# Reading a minibinder interface, edit by edit

The target is a nuclear transport factor 2 family protein from Hymenobacteraceae.

Target sequence: MKKLFLIPFLLICGYSSVGQTISELDSLGVMDAVKSVFQNFEKPNYSSFQKIAADDIWCLICNSGKPPVAASQYIDSRTFYEKLLKTIAVSADWQRAITSKEINLHRENQAEITAFITTWKAEEYAPRHEGSQLGIRFRKVNGVYLFSGIETVP

Starting binder: NKVMTRIEVWRIVLGAARILESDRYSREEKRELVQQLIDFLEEMRRKGEITEELAEQAISMIKELRAQL

Co-folded model of the target and the binder:
Amino acid sequence: MKKLFLIPFLLICGYSSVGQTISELDSLGVMDAVKSVFQNFEKPNYSSFQKIAADDIWCLICNSGKPPVAASQYIDSRTFYEKLLKTIAVSADWQRAITSKEINLHRENQAEITAFITTWKAEEYAPRHEGSQLGIRFRKVNGVYLFSGIETVP
Amino acid sequence: NKVMTRIEVWRIVLGAARILESDRYSREEKRELVQQLIDFLEEMRRKGEITEELAEQAISMIKELRAQL
């Protein structure tokens, strides 16, 4: 059996991503994109959604009720809009996220930044629970941050 | 010492799920790789680089995913 470089590879891809910085310009761009996503989900219009969304959406929460599913959970943006957007917009996670003051940006790679928005503070959801976040992922395309994914952190 | 954040640990859990769902690995390779992730989290716990509660939560989630293998 070949010896795999799992630990160094995962540290580079997942663990070491904390070492990458996010410029002030990128931070402002992502925060503006978050506001645009909130506005689009509040008053859905497909033409407007197309302007702020990538062609494919990574949707961890689209598989109703199961623990995390791998990165292969891409769904095309039209299907996301037609089948999922309204359900997500009225969810408890989403409703708490739109009023949350706690947003932490996480760089996934050179092109992608995720905004993690605290939805439940520590112990608010349940005793000994460390809190929850909604993650909205953005991909930078031609200088513009497009909605490209959504997840929850249990 | 730097302590791992919830988000960093969450990415490791998602990495385990990606390994288990992949067509690139045999069942035995999936078990070995996922066990290496568990061993990594236990080592981080031993070194004090992850909290006890977060390590227990993450390891438990990875073991649950592995059980579906």
């Amino acid at each position: 059996m070949k010896k795999l470089f799992l630990i160094p590879f995962l540290l580079i891809c997942g663990y070491s991503s904390v070492g990458q910085t996010i410029s002030e310009l990128d931070s402002l761009g992502v925060m503006d994109a978050v506001k645009s996503v909130f506005q689009n989900f509040e008053k859905p219009n497909y033409s407007s959604f197309q302007k702020i969304a990538a062609d494919d959406i990574w949707c961890l929460i689209c598989n109703s009720g199961k623990p995390p599913v791998a990165a292969s959970q891409y769904i095309d943006s039209r299907t996301f809009y037609e089948k999922l957007l309204k359900t997500i917009a009225v969810s408890a996670d989403w409703q708490r996220a739109i009023t949350s003051k706690e947003i932490n940006l996480h760089r996934e790679n050179q092109a992608e930044i995720t905004a993690f928005i605290t939805t439940w503070k520590a112990e608010e959801y349940a005793p000994r629970h460390e809190g929850s976040q909604l993650g909205i992922r953005f991909r930078k395309v031609n200088g513009v941050y497009l909605f490209s994914g959504i997840e929850t952190v249990p | 010492n730097k302590v791992m954040t919830r988000i960093e640990v969450w990415r490791i859990v998602l990495g385990a799920a990606r390994i288990l769902e992949s067509d690139r690995y045999s069942r035995e390779e999936k078990r070995e790789l996922v066990q290496q992730l568990i061993d990594f989290l236990e080592e981080m716990r031993r070194k004090g680089e992850i909290t006890e509660e977060l390590a227990e939560q993450a390891i438990s989630m990875i073991k649950e995913l592995r059980a579906q293998l």

Every structure and effect described here is a computed prediction, not a measurement.

## Helix 3 of the binder

Round 1 makes the edit Q57N, and with it in place the target is predicted to be engaged better than by the starting binder. The start has no reliable pose to compare, and the shorter amide of Asn57, in helix 3, makes no consistent contact with the target. The contacts therefore do not explain the gain. This variant becomes the template, the design on which further edits are made.

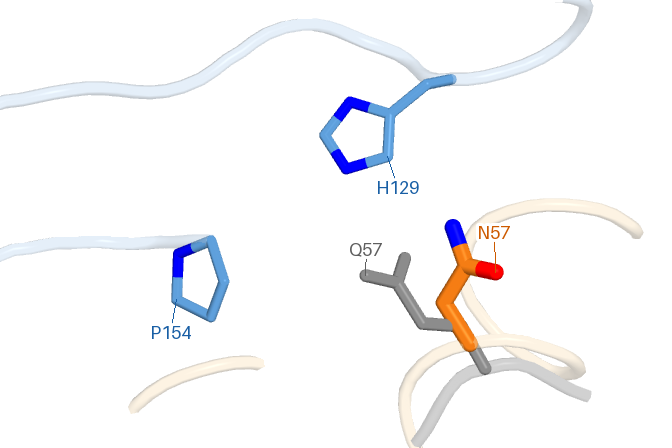
Q57N beside target His129 and Pro154, with the old side chain gray, the new one orange and target residues blue. Only one of the repeated predictions is pictured each time, with dashes for its possible hydrogen bonds; the description keeps to bonds found in a majority of the models.

Round 2 brings E53Y, and binding is expected to increase relative to the template. Binder Glu53 lies against target Arg128 and hydrogen-bonds to the backbone of His129, but it also sits near the like charge of Glu130. Tyr53 gives up that hydrogen bond and packs on both Arg128 and His129. A neutral ring plausibly suits this loop by offering a broad surface without repulsion. Elsewhere, binder Glu21 gains a backbone bond with target Ser72, while binder Arg6 loses one with Val153. Tyr53 joins the template.

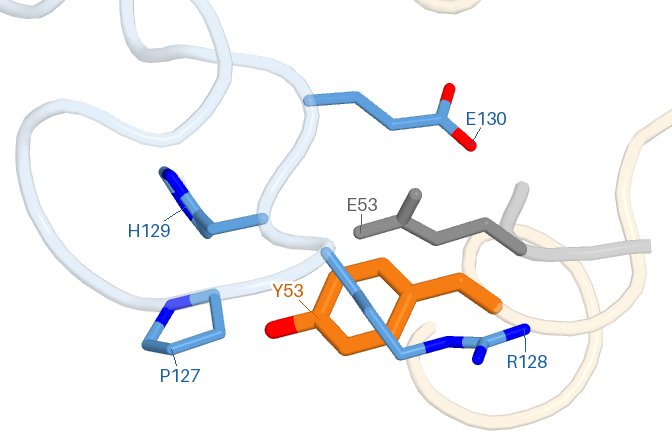
E53Y with target Pro127, Arg128, His129 and Glu130.

## Along helix 1

What is modeled in round 3 is R11W, and it appears to impair binding severely. Binder Arg11 forms salt bridges with target Glu108 and Glu151, despite the nearby positive charge of Arg137. With Trp11, no dependable pose emerges. A bulky, neutral indole cannot pair with those carboxylates as arginine does, which probably contributes to the loss. Arg11 stays.

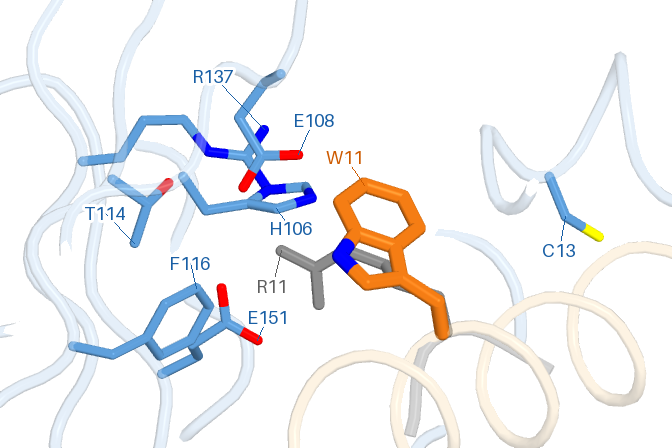
R11W among target residues including Glu108, Arg137 and Glu151.

For I7M, in round 4, the predicted binding verdict is unfavorable. Binder Ile7 rests on target His106, Phe116 and Val153, whereas Met7 reaches only the latter two. The compact, branched isoleucine seems to fit this patch better than a flexible chain, and the template keeps it.

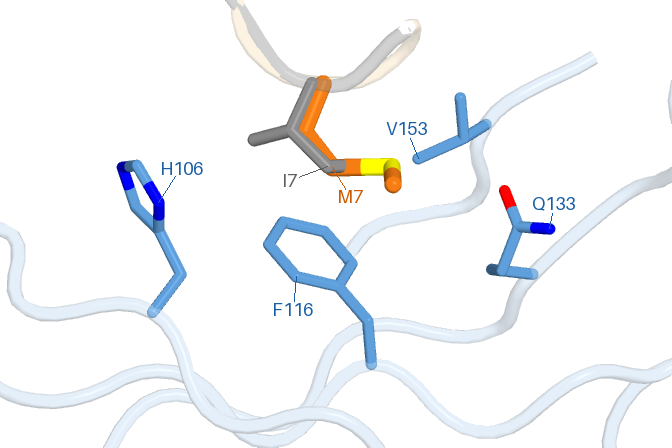
I7M with target His106, Phe116, Gln133 and Val153.

In round 5, the computed outcome of E21L is essentially no change in engagement. Binder Glu21 packs on target Ala70 and hydrogen-bonds to the backbone of Ala71 and Ser72, as well as to the serine side chain. Leu21 retains only the packing. Those hydrogen bonds may be worth little on balance, since water can satisfy the same groups on an exposed loop. The edit is not adopted.

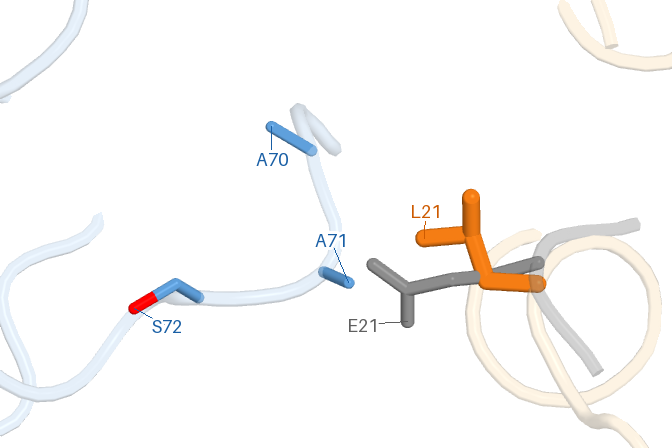
E21L against target Ala70, Ala71 and Ser72.

The modeled complex in round 6 suggests that E21D leaves binding about where the template has it. Asp21 keeps the charge but is shorter, and it merely packs on target Ala71, without the hydrogen bonds. New contacts elsewhere may compensate: binder Glu8 meets target Tyr15, binder Arg18 bonds to the Ile12 backbone, and binder Leu33 meets Phe9. Glu21 remains.

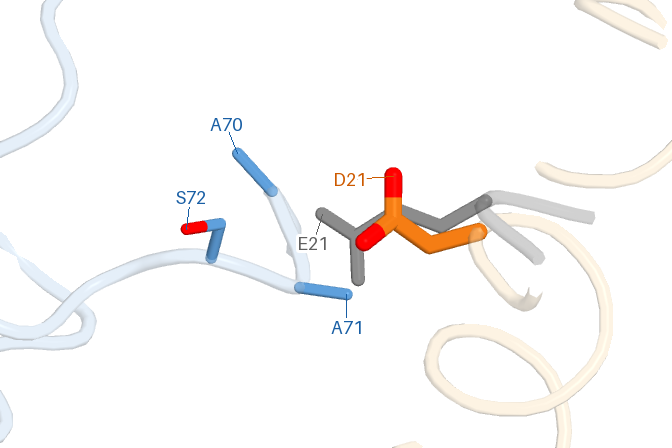
E21D against target Ala70, Ala71 and Ser72.

Round 7 combines R6L and R11Y, and with both in place the target is predicted to be engaged far worse than by the template. Binder Arg6 packs on target Glu130 and hydrogen-bonds to Gln133 and the backbone of Gly131 and Pro154. A leucine side chain cannot make such bonds, and tyrosine cannot form the salt bridges of Arg11. No reliable pose remains, and the blame cannot be divided between the edits. Both are discarded.

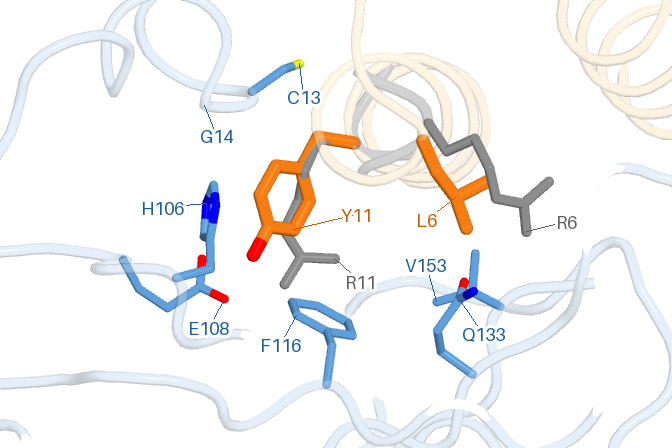
R6L and R11Y laid onto the earlier design's pose, near target residues including His106, Glu108, Phe116 and Gln133.

With the M4R variant of round 8, binding is expected to increase. Binder Met4 packs on target Tyr15, while Arg4 only grazes Gly19. The benefit may be indirect, arising at neighboring positions: binder Asn1 now hydrogen-bonds to target Asn104, and binder Val3 packs on Asn104 and Gln133. The start of the binder thus seems better seated on the target's strands. Arg4 is carried forward.

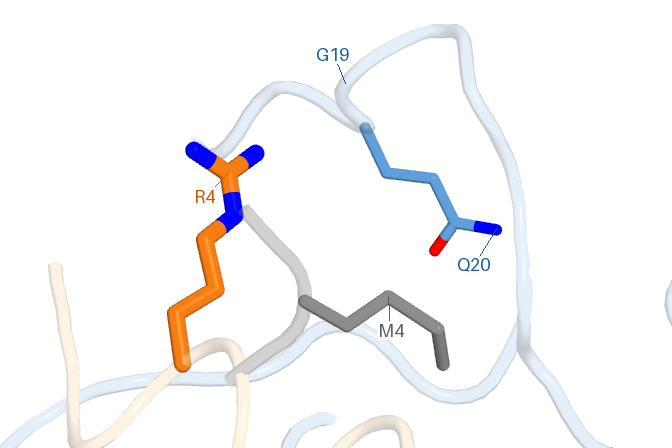
M4R near target Gly19 and Gln20, with the old binder laid onto the new pose.

Round 9 models E21K, which appears to leave binding much as it is. Of the packing and hydrogen bonds that Glu21 makes along target Ala70 to Ser72, Lys21 keeps just a bond to the Ser72 backbone. Binder Leu65 picks up target Ala70, while binder Leu14 and Met61 lose Trp58 and Pro154, respectively. Position 21 evidently tolerates either charge, or none. The template is unchanged.

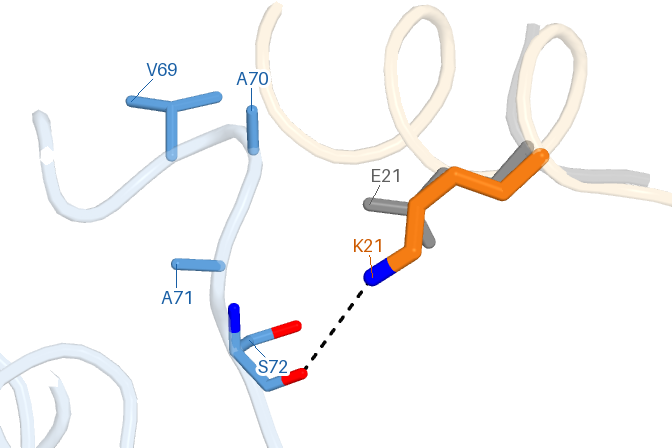
E21K beside target Val69, Ala70, Ala71 and Ser72.

## The faces of the helical bundle

Looking at R6A with Y53F in round 10, the predicted verdict is strongly unfavorable. Alanine removes the long side chain with which binder Arg6 reaches target Gly131, Gln133 and Pro154. Phenylalanine keeps the ring that binder Tyr53 lays on Arg128, His129 and Glu130, but lacks its hydroxyl. The variant has no dependable pose. R6A is the more drastic change and so the likelier cause, though it is not tested alone. Neither edit is kept.

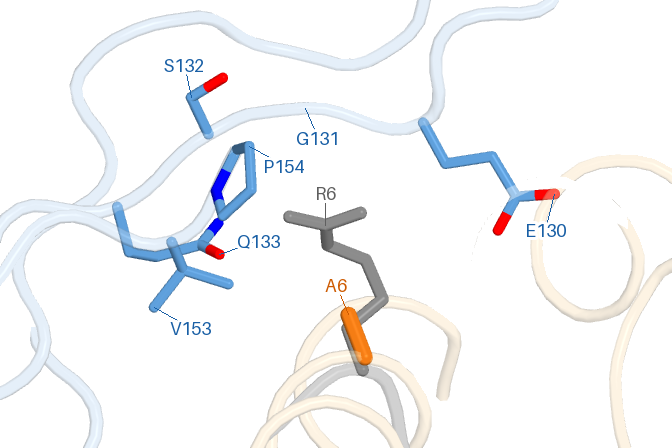
R6A laid onto the earlier design's pose, near target residues including Glu130, Gly131, Gln133 and Pro154.

The computed outcome of L37D, in round 11, is a large loss of engagement. Binder Leu37, in helix 2, only brushes target Leu6 and Leu10, and Asp37 has no lasting target contact. Yet the pose shifts. Binder Asn1, Arg6 and Ile7 lose their contacts with target Asn104, Pro154 and His106, respectively, and new ones from binder Arg4 to His106 and Arg18 to Gln73 do not make up for it. A charge in a hydrophobic setting may disturb how the helices sit. Leu37 stays.

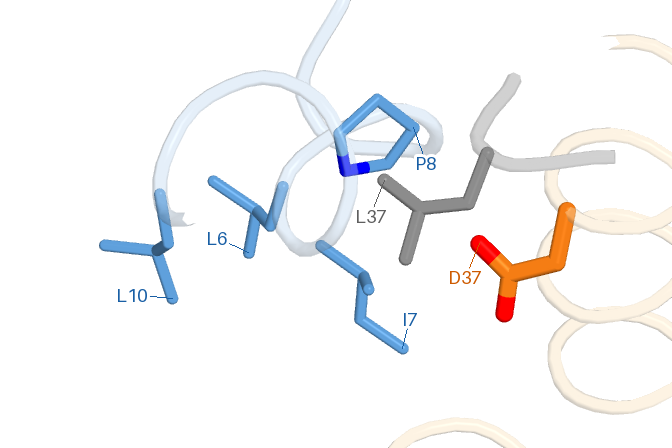
L37D with target Leu6, Ile7, Pro8 and Leu10.

In round 12, the model suggests that R11N with Q36Y greatly loosens binding. Asn11 is short and uncharged, so it cannot reproduce the salt bridges to target Glu108 and Glu151. Tyr36 replaces a binder glutamine that hydrogen-bonds to the backbone of target Leu4. No reliable pose is found. The result fits an important role for Arg11, but either edit could contribute, and both are dropped.

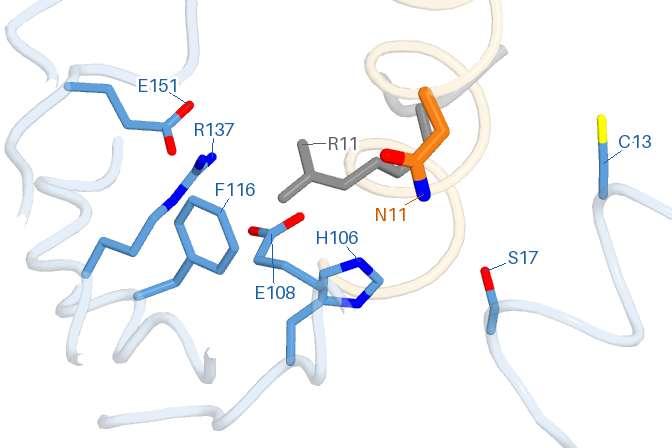
R11N among target residues including His106, Glu108, Arg137 and Glu151.

With W10D and L33I in place for round 13, predicted engagement is far worse than the template's. Binder Trp10 packs on target Leu60, Pro68, Val153 and Pro154 and hydrogen-bonds to Glu151. Aspartate removes that broad surface and would bring a negative charge toward Glu151. Isoleucine is a milder substitute for binder Leu33, which rests on target Leu4 and Phe9. The variant has no trustworthy pose, probably because of W10D, although the pair cannot be separated. The template stands.

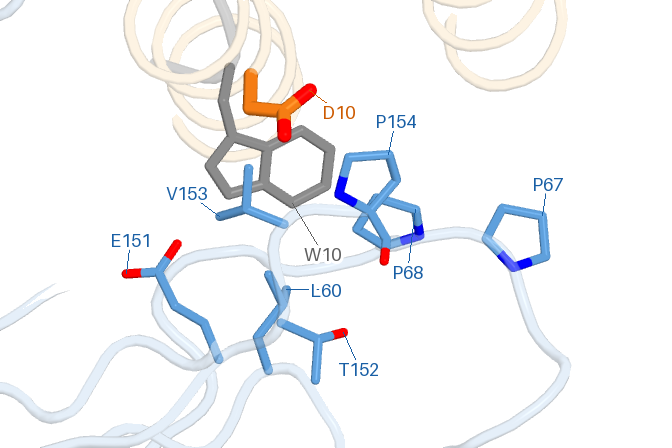
W10D among target residues including Leu60, Pro68, Glu151, Val153 and Pro154.

## Around the target's N-terminal segment

Round 14 tries L37Q, and binding is expected to decrease sharply. Gln37 gives up the leucine's light touch on target Leu6 and Leu10, and the same contacts with Asn104, Pro154 and His106 vanish as with Asp37. Binder Arg6 gains a backbone bond with target Glu130 and binder Glu21 meets Val69, without rescuing the design. Since glutamine is neutral, charge alone cannot explain both losses. The position seems to need a hydrophobic side chain, perhaps to support the binder's own fold, and Leu37 is retained.

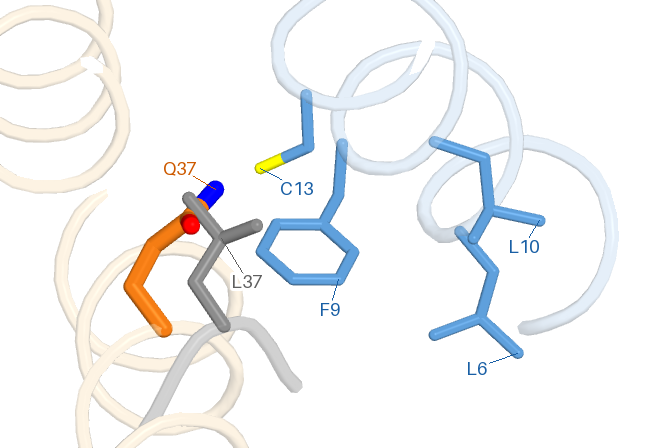
L37Q with target Leu6, Phe9, Leu10 and Cys13.

What is modeled in round 15 is Q36R, and it appears to impair binding. Binder Gln36 hydrogen-bonds to the backbone of target Leu4, whereas Arg36 packs on Phe5. The pose moves, separating binder Arg6 from target Pro154, Glu8 from Tyr15, and Leu14 from Trp58. The longer, charged side chain may find its new contact at the expense of the overall fit. Gln36 stays.

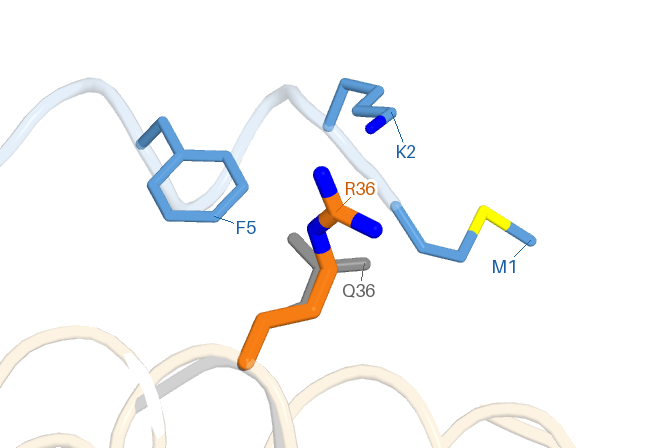
Q36R near target Met1, Lys2 and Phe5, with the old binder laid onto the new pose.

For G15E, in round 16, the predicted verdict is neutral. Binder Gly15, in helix 1, scarcely meets target Cys13, and Glu15 finds no stable partner. Binder Glu8, Leu33 and Phe40 lose their packing on target Tyr15, Phe9 and Leu6 at no evident net cost, suggesting that these contacts are secondary. The edit is not carried forward.

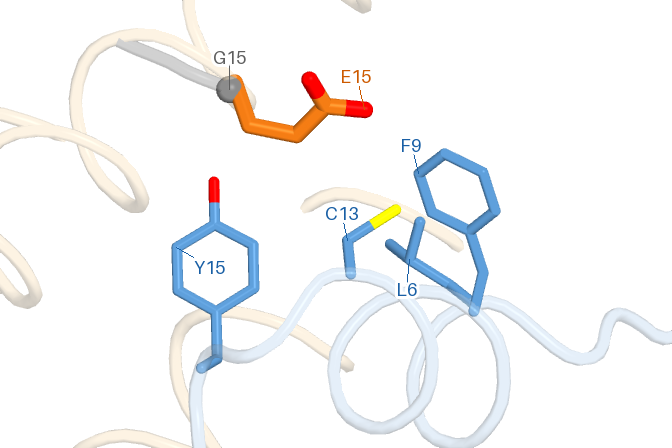
G15E with target Leu6, Phe9, Cys13 and Tyr15.

In round 17, the computed outcome of R11Y with Y25I is a loss of engagement. Binder Tyr11 packs on target His106, Glu108 and Phe116 and hydrogen-bonds to Glu108, in place of the salt bridges. In a binder loop, Ile25 lacks the contact that Tyr25 makes with target Phe9. Binder Arg6 gains a backbone bond with target Val153, but binder Asn1, Ile7 and Leu14 lose Asn104, His106 and Trp58. Tyrosine at position 11 is thus compatible with a pose, which hints that R6L matters in round 7, although the templates and accompanying edits differ. Neither edit is adopted.

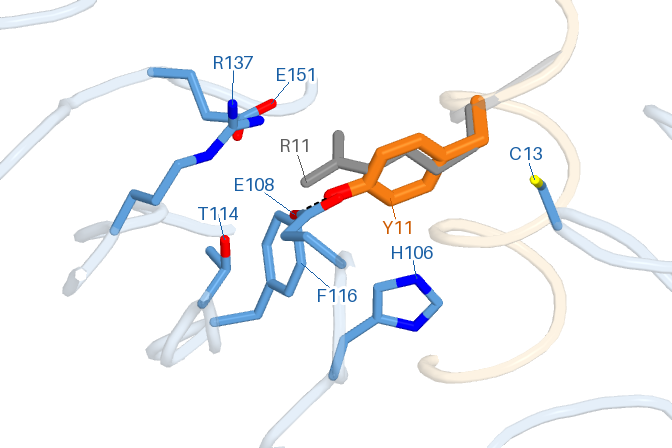
R11Y among target residues including His106, Glu108, Phe116 and Glu151.

The modeled complex in round 18 suggests that L14I with G15R tightens binding. Binder Ile14 packs on target Trp58 and Leu60, just as Leu14 does. Binder Arg15 lightly touches target Leu11, Gly14 and Tyr15, where glycine grazes Cys13. Meanwhile, binder Leu33 loses target Phe9, and binder Phe40 loses Leu6 and Leu10. The contacts offer no clear explanation. Isoleucine may fit more snugly, or replacing glycine may steady the helix, though Glu15 alone brings no gain. Both edits enter the template, with neither credited separately.

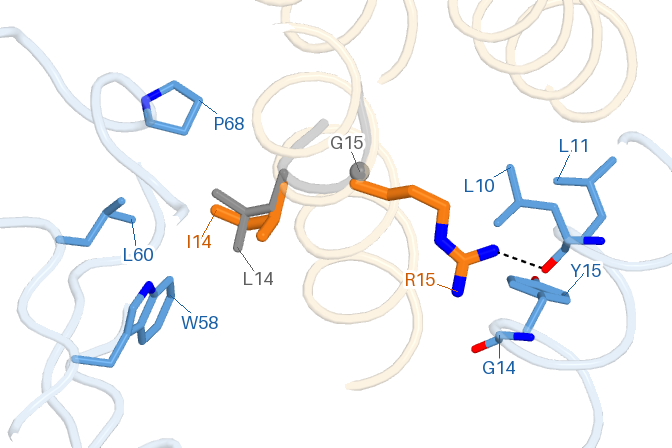
L14I and G15R with target residues including Leu11, Gly14, Tyr15, Trp58 and Leu60.

## What the target asks of a binder

The best design carries M4R, L14I, G15R, E53Y and Q57N. It is predicted to bind far better than the start, with a confidently modeled interface.

Final binder: NKVRTRIEVWRIVIRAARILESDRYSREEKRELVQQLIDFLEEMRRKGEITEYLAENAISMIKELRAQL

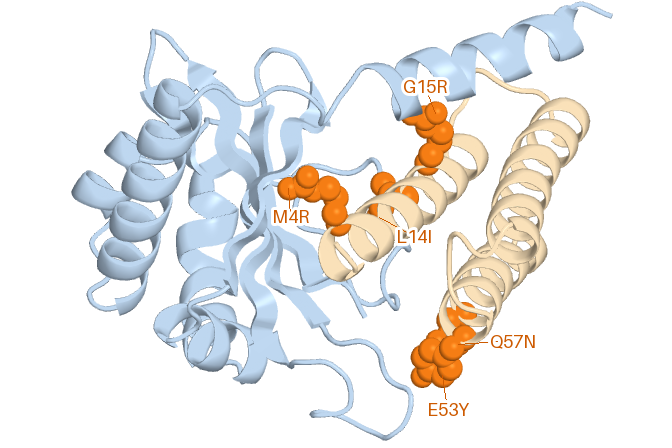
The whole final complex, with the target pale blue, the binder pale orange and side chains that differ from the start as orange spheres.

The predictions favor an interface carried by binder helix 1. Arg11 supplies a long, positive side chain for target Glu108 and Glu151, and Ile7 a branched hydrophobe for His106 and Phe116. Position 14 sets an aliphatic group on Trp58 and Leu60. Binder Trp10 covers the patch around target Leu60, Pro68 and Pro154, while binder Arg6 hydrogen-bonds to Gly131 and Gln133. Both look important, although each is changed only in paired edits.

Around this core, the models prefer a tyrosine ring at binder position 53 against target Arg128 to Glu130, along with Arg4 and Asn57, whose benefits seem indirect. Position 21 accepts varied chemistry despite the hydrogen bonds it can make. The predictions argue against removing the charge at position 11, stripping the large side chains from 6 or 10, placing methionine at 7 or arginine at 36, and making position 37 polar, however little it touches the target.